A nanobody against a Paenibacillus DUF3168 domain-containing protein

A tyrosine at the end of a helix lies at the heart of this site on a DUF3168 domain-containing protein from Paenibacillus. It offers a binder both an aromatic ring to lean on and a backbone to hydrogen bond with. All structures and changes in binding described here come from computation, not experiment.

The target sequence: MSVEQLRGQIIRALEQYYPEVPVYDGGEEPGEAYFYPGLISATYDRQREGRYMAIYRFGIRYKKASLLEGEHCADGLSEALAMMQGEAGAYRIVRQAWEAGAAEEGPLFTADFMLYLQSERTEAQKIARMSGGERLK

The starting nanobody: EVQLVESGGGLVQAGGSLGLSCSASGLTVSSNPMGWYRQAPGKQREFVARIFLKGHTIYADTVKGRFTISRDNAKNTVYLQMNSLKPEDTAVYYCSSFYGRDDIYWGQGTLVTVSS

Computed backbone of the complex, before any changes:
Amino acid sequence: MSVEQLRGQIIRALEQYYPEVPVYDGGEEPGEAYFYPGLISATYDRQREGRYMAIYRFGIRYKKASLLEGEHCADGLSEALAMMQGEAGAYRIVRQAWEAGAAEEGPLFTADFMLYLQSERTEAQKIARMSGGERLK
Amino acid sequence: EVQLVESGGGLVQAGGSLGLSCSASGLTVSSNPMGWYRQAPGKQREFVARIFLKGHTIYADTVKGRFTISRDNAKNTVYLQMNSLKPEDTAVYYCSSFYGRDDIYWGQGTLVTVSS
């Protein structure tokens, strides 16, 4: 699963659960309160045999929201992301956090998505070993 | 099979109140986010309200402060209390649920008519 695929799933969840709140995608900034999702960090821990454990930290900033609106979203966003996790199985959410922000920034909801990734070179090596070892029938 | 059955619709004068019910079977209202949508004649179906698993609620801007969504887990039922009704609230009201990844389930709808 790519970062772009994961971002797309997050955007769909926001749109399904909060249809009255626009999701900013880099175009004209909305005049009302809106969600601004983005990758905050990605870490890659090398495992064995070209396998990586990746953690993608995504943030959802609730821009132009009142303090009370932001506080009310924490549980709702947690539930929306949990429904994603139950569907995909491609990742695990291993951390969620909510932080109040300055009025101009708005609150930030973060989630850490843990995935296991395989290098393309190692996938080719695995396929070559299987092909070289198999009897063709 | 999932079924959502709305009731409580009818004719009411502007400024009045009406309570809608949605009885669910085949899913549990405590384990699935529940909501209300409405569709006025000639218009697209629009969001009205949602209740999340932990009880957090959200509302469309046009109904905020006038409508209240709630649920009774023991009866497996979701409610929409509508106060200070306006003629523009006239619509068929649908109960909805997200069940599974991609499925949105709808009831058959109940008609609410608000006369001036």
């Amino acid at each position: 699963m790519s970062v772009e695929q994961l971002r797309g799933q997050i955007i769909r969840a926001l749109e399904q659960y909060y249809p009255e709140v626009p999701v900013y995608d880099g175009g004209e900034e909305p005049g009302e309160a809106y969600f601004y999702p983005g990758l905050i960090s990605a870490t890659y821990d090398r495992q064995r045999e070209g396998r990586y454990m990746a953690i993608y930290r995504f943030g959802i900033r609730y821009k132009k929201a009142s303090l009370l609106e932001g506080e009310h979203c924490a549980d709702g966003l947690s539930e929306a992301l949990a429904m994603m996790q139950g569907e995909a199985g491609a990742y695990r959410i291993v951390r969620q956090a909510w932080e109040a922000g300055a009025a101009e920034e708005g609150p930030l909801f973060t989630a850490d998505f843990m995935l296991y990734l395989q290098s393309e070179r190692t996938e080719a090596q695995k396929i070559a070993r299987m092909s070289g070892g198999e009897r063709l029938k | 099979e999932v079924q959502l059955v709305e009731s409580g619709g009818g004719l009411v004068q502007a400024g009045g109140s009406l309570g809608l019910s949605c009885s669910a079977s085949g899913l549990t209202v405590s384990s699935n986010p529940m909501g209300w949508y409405r569709q006025a004649p000639g218009k697209q179906r629009e969001f009205v309200a949602r209740i999340f698993l932990k009880g957090h609620t959200i509302y469309a801007d046009t109904v905020k402060g006038r409508f209240t969504i709630s649920r009774d887990n023991a009866k497996n039922t979701v409610y929409l209390q509508m106060n200070s009704l306006k003629p523009e609230d006239t619509a068929v009201y649908y109960c909805s649920s997200f069940y599974g990844r991609d499925d949105i389930y709808w009831g058959q709808g109940t008609l609410v008519t608000v006369s001036s």

Numbering runs sequentially along each chain and follows no antibody scheme. The central tyrosine is target Y17, initially surrounded by binder P33 from CDR1, R50 and F52 from CDR2, and F98 from CDR3. CDR2 also covers the target's helical stretch from H72 to E79, while the framework meets its loop residues P19 and E20. Each variant makes substitutions in the parent sequence, meaning the best binder so far, and is compared with it.

The first variant combines L to Y at position 53 in CDR2 with D to E at position 102 in CDR3. The modelled interaction gets much weaker. Binder L53 rests against target E79 and hydrogen bonds to it through the backbone, while D102 has no steady partner. The variant has no reliable placement on the target, and neither substitution can be blamed alone.

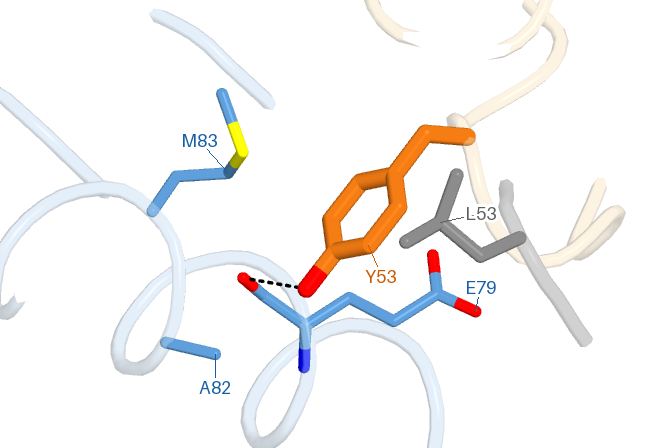
L to Y at position 53 near target E79, A82 and M83, with the old side chain gray, the new one orange and target residues blue. Only one of the repeated predictions is pictured each time, with dashes for its possible hydrogen bonds; the description keeps to bonds found in a majority of the models.

With F to W at position 98 in CDR3, the modelled interaction weakens sharply. The phenylalanine lies against target Q16 and Y17, whereas tryptophan yields no dependable binding geometry. Both are aromatic, so the likely difficulty is fitting the larger double ring.

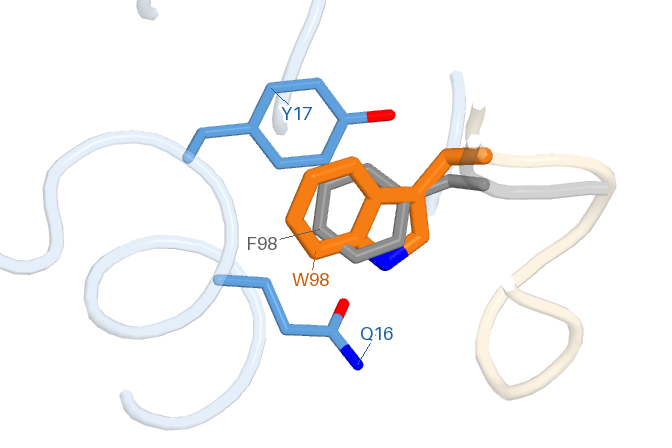
F to W at position 98, beside target Q16 and Y17.

Pairing F to P at position 52 with R to D at position 101 makes the modelled interaction far weaker. Binder F52 touches target Y17, Y18, G76 and E79, and R101 forms a salt bridge with target E87. Proline removes the aromatic ring and constrains the backbone, while aspartate reverses the charge. Either could explain why no convincing complex emerges.

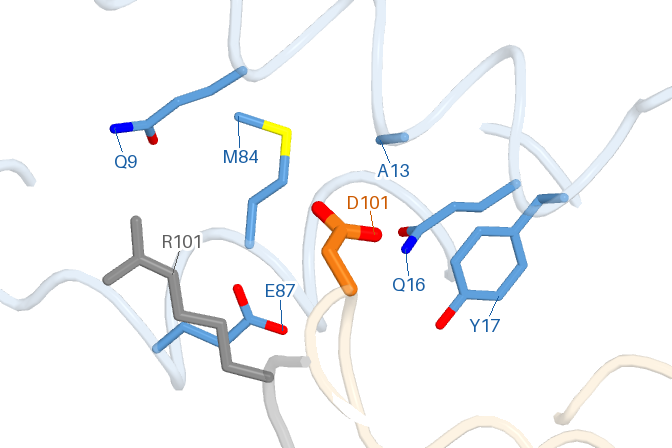
R to D at position 101, overlaid on the parent's pose near target Q9, M84 and E87.

Next come P to G at position 33 and R to F at position 50, and the modelled interaction is much weaker. Both original residues touch target Y17, and binder R50 also hydrogen bonds to the target backbone at Q16 and Y17. Glycine offers little to pack with, and a phenyl ring cannot make those bonds. Either loss may be what leaves the binder's placement uncertain.

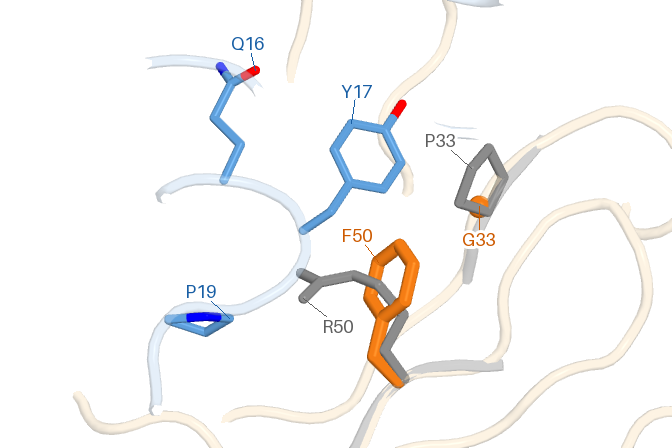
P to G at position 33 and R to F at position 50, overlaid on the parent's pose by target Q16, Y17 and P19.

With F to I at position 98, the modelled interaction gets stronger. Isoleucine meets target Q16 and Y17 just as phenylalanine does, so the partners alone do not explain the gain. Taken with the tryptophan result, it suggests that a smaller hydrophobic side chain fits this space more comfortably. This variant becomes the parent sequence.

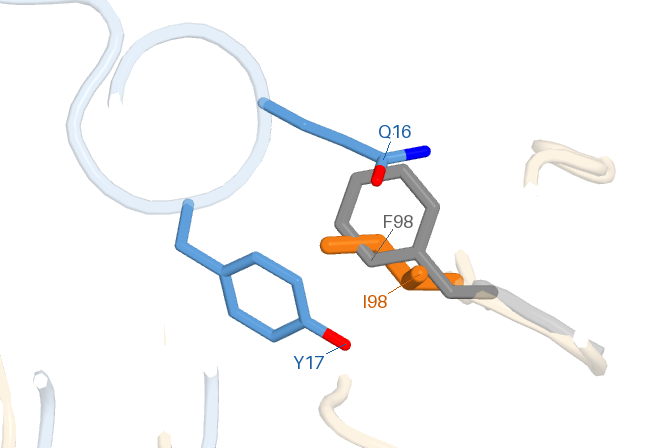
F to I at position 98, beside target Q16 and Y17.

Changing Y to R at position 59 in CDR2 leaves the modelled interaction about the same. The tyrosine has no lasting target contact. Arginine only grazes target E20, although binder D61 gains a backbone hydrogen bond to that residue. An opposite charge so loosely engaged seems to add little, and the substitution is not kept.

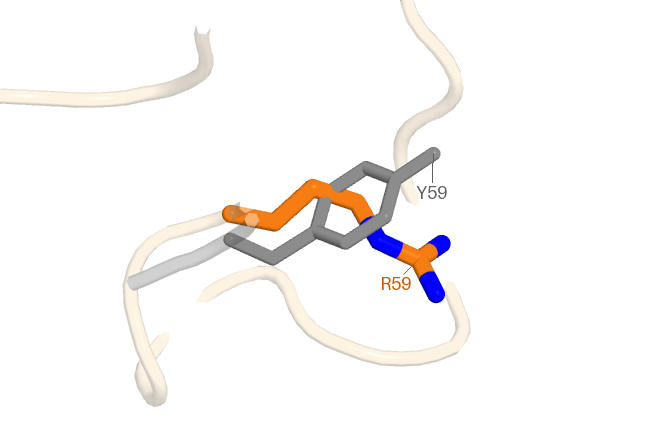
Y to R at position 59, with no target residue near enough to draw.

Another variant joins F to Y at position 52 with D to T at position 102. The modelled interaction becomes far weaker, with no trustworthy pose. In the current parent, binder D102 makes a salt bridge to target R12 and a backbone hydrogen bond to target Q16. Threonine gives up the charge, while tyrosine's hydroxyl may crowd the space around target Y18 and G76. The two effects cannot be separated here.

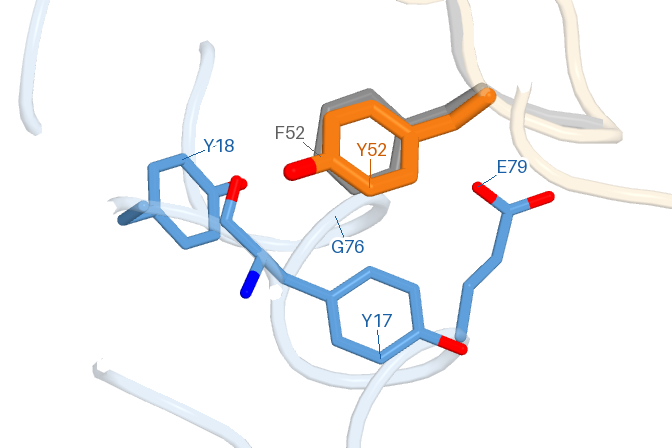
F to Y at position 52, overlaid on the parent's pose among target Y17, Y18, G76 and E79.

Together, I to A at position 58 in CDR2 and I to F at position 98 greatly weaken the modelled interaction. The second undoes the earlier gain beside target Q16 and Y17, and the first shortens a side chain that leans on target Y18. The starting design finds a pose with F98 and this variant finds no reliable one, so losing I58 probably matters too.

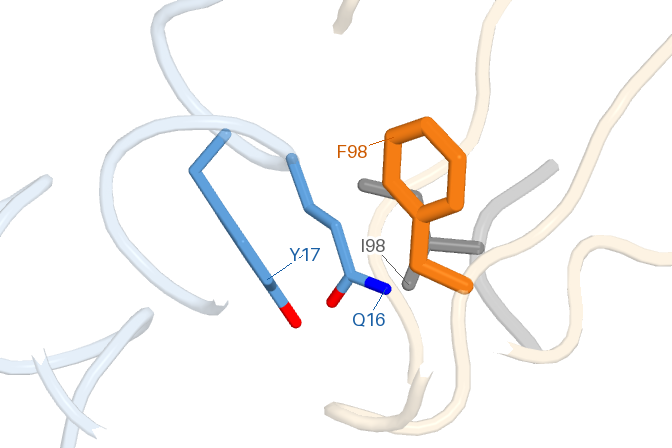
I to F at position 98, beside target Q16 and Y17.

After R to W at position 50, the modelled interaction is much weaker. The parent's arginine hydrogen bonds to the backbone of target Y17, and with tryptophan the complex is poorly defined. A rigid, bulky ring presumably cannot stand in for a flexible chain tipped with hydrogen bond donors.

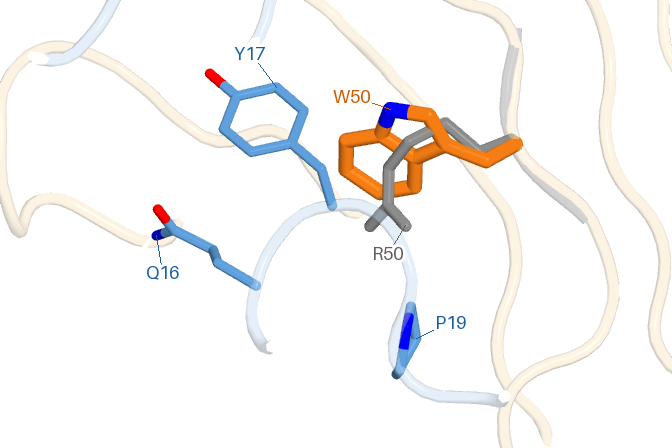
R to W at position 50, overlaid on the parent's pose by target Q16, Y17 and P19.

The substitution K to A at position 54 in CDR2 makes no real difference to the modelled interaction. Lysine lies against target D75 and forms a salt bridge with it, whereas alanine shows only a backbone hydrogen bond to target E79. The bridge appears dispensable, perhaps because water competes well for both charges. The parent sequence keeps K54.

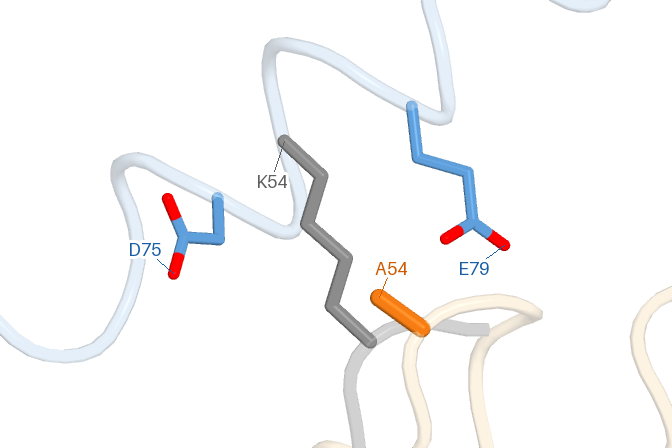
K to A at position 54, near target D75 and E79.

Combining L to I at position 53 with I to S at position 104 in CDR3 strengthens the modelled interaction. Binder I53 preserves leucine's packing and backbone hydrogen bond with target E79, while S104 only brushes target Q16, which I104 rests against. Elsewhere, binder D61 gains a backbone hydrogen bond to target E20, and K54 stops packing against target D75. These shifts do not clearly explain the gain or assign it to either substitution. Both enter the parent sequence.

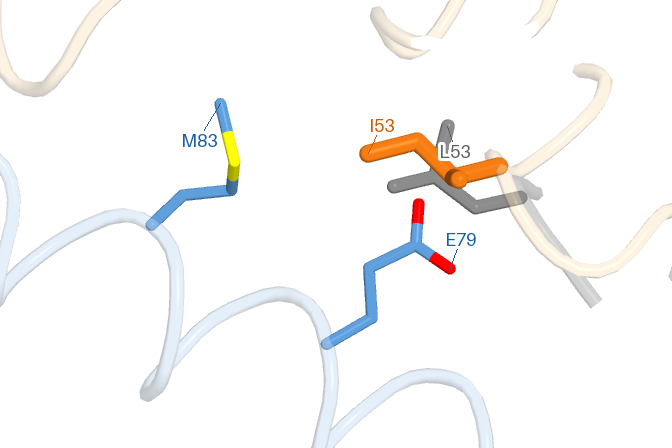
L to I at position 53, near target E79 and M83.

With D to S at position 102, the modelled interaction holds roughly steady. The salt bridge to target R12 gives way to a faint touch on target Q16, and binder R101 also loses its bridge to target E87. These charge pairs seem to contribute little on balance. The parent sequence retains D102.

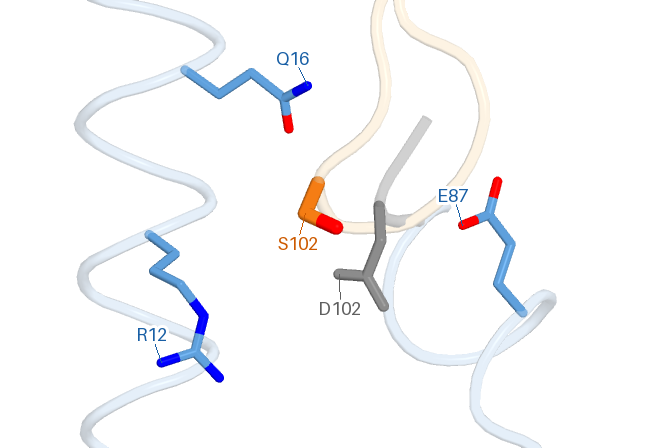
D to S at position 102, with target R12, Q16 and E87.

A variant carrying R to D at position 50 and Y to W at position 59 has a far weaker modelled interaction and no settled placement. Binder R50 hydrogen bonds to the backbone of target Q16 and Y17, while Y59 hardly reaches target E20. Aspartate cannot donate those bonds, making it the likelier cause, though it is not tested alone.

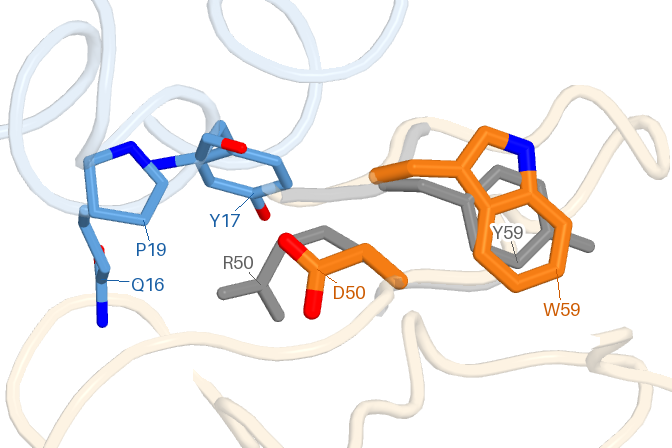
R to D at position 50 and Y to W at position 59, overlaid on the parent's pose with target Q16, Y17 and P19.

When H to R at position 56 in CDR2 accompanies I to Y at position 98, the modelled interaction weakens greatly. Binder H56 sits against target D75 and G76 and hydrogen bonds to the G76 backbone. Arginine may be too long there, while tyrosine returns a ring to the space by target Q16 and Y17. Without a credible pose, both explanations remain tentative.

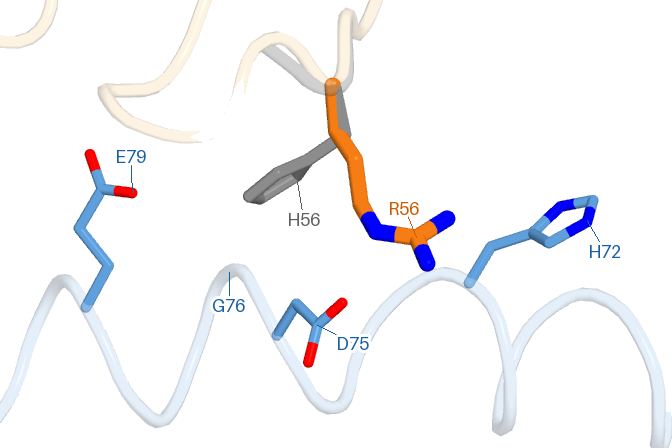
H to R at position 56, overlaid on the parent's pose near target H72, D75, G76 and E79.

On its own, F to Q at position 52 makes the modelled interaction much weaker. Phenylalanine spans two parts of the target, Y17 and Y18 on one side and G76 and E79 on the other. Glutamine gives no well-defined complex, probably because a flexible polar chain cannot replace a flat hydrophobic ring over the space that glycine leaves open.

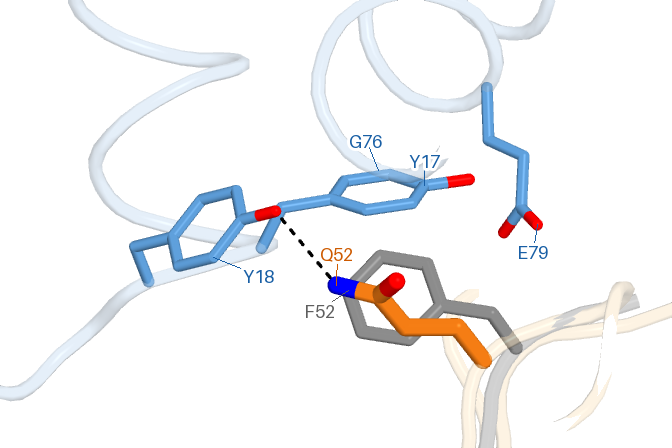
F to Q at position 52, among target Y17, Y18, G76 and E79.

With R to G at position 50 and F to V at position 52, the result is a far weaker modelled interaction. Glycine cannot reach the backbone of target Q16 and Y17, and valine covers much less surface than the ring it replaces. No reliable pose remains, plausibly because the binder is hollowed out opposite target Y17, but each substitution's share is unknown.

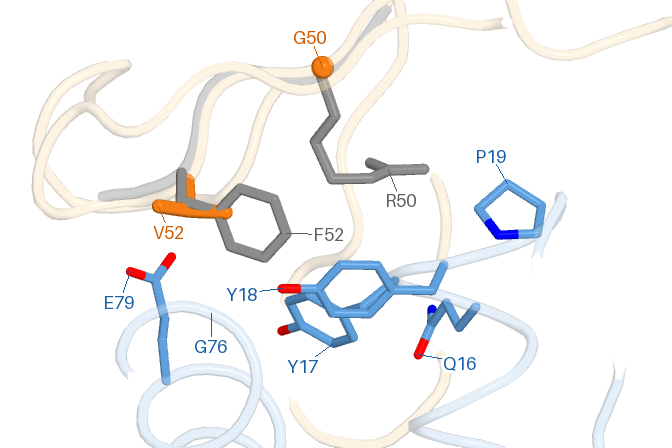
R to G at position 50 and F to V at position 52, overlaid on the parent's pose with target Q16, Y17, Y18, G76 and E79.

Changing R to L at position 101 makes the modelled interaction stronger. Arginine hydrogen bonds to target Q9 and forms a salt bridge with target E87. Leucine instead nestles against target Q9, R12, A13 and M84, where alanine, methionine and the carbon stems of polar side chains apparently form a hydrophobic patch. Binder G100 also gains a backbone hydrogen bond to target Q16, and K54 gains packing and a salt bridge with target D75. The substitution is kept.

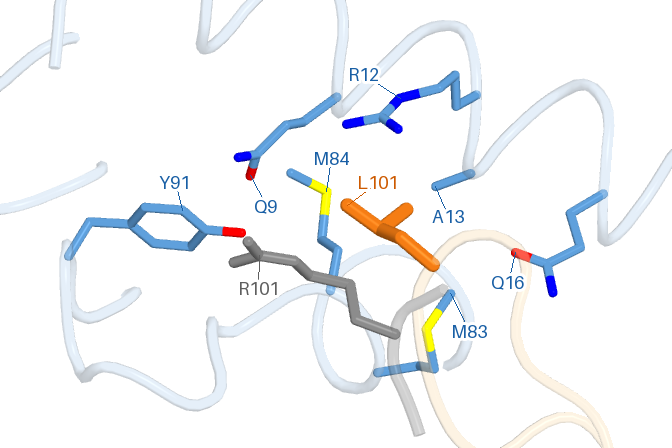
R to L at position 101, with target Q9, R12, A13 and M84.

This last variant is the best overall, with a modelled interaction far stronger than the starting design's and a confidently predicted interface. It carries L to I at position 53, F to I at position 98, R to L at position 101 and I to S at position 104.

The final sequence: EVQLVESGGGLVQAGGSLGLSCSASGLTVSSNPMGWYRQAPGKQREFVARIFIKGHTIYADTVKGRFTISRDNAKNTVYLQMNSLKPEDTAVYYCSSIYGLDDSYWGQGTLVTVSS

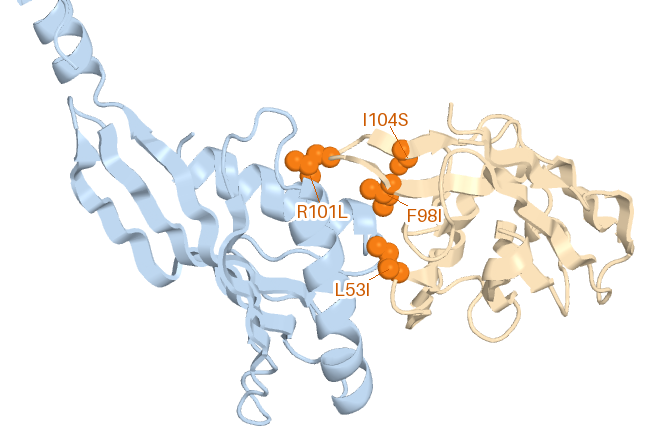
The whole final complex, with the target pale blue, the binder pale orange and side chains that differ from the start as orange spheres.

The predictions favor a binder built around target Y17. In CDR2, that means arginine at position 50 to hydrogen bond with the target backbone and phenylalanine at 52 to reach across to target G76 and E79. In CDR3, they favor aliphatic side chains: isoleucine at 98, which in the final design meets target Q16, Y17 and M83, and leucine at 101 against target A13 and M84. Binder P33, H56 and I58 look worth keeping, though they are changed only alongside other residues, and I53 and S104 are supported only as a pair.

The salt bridges from binder positions 54 and 102 appear optional, and a positive charge at 59 brings no clear predicted benefit. What the predictions argue against is an aromatic ring at 98, especially tryptophan, and giving up either the arginine at 50 or the phenylalanine at 52.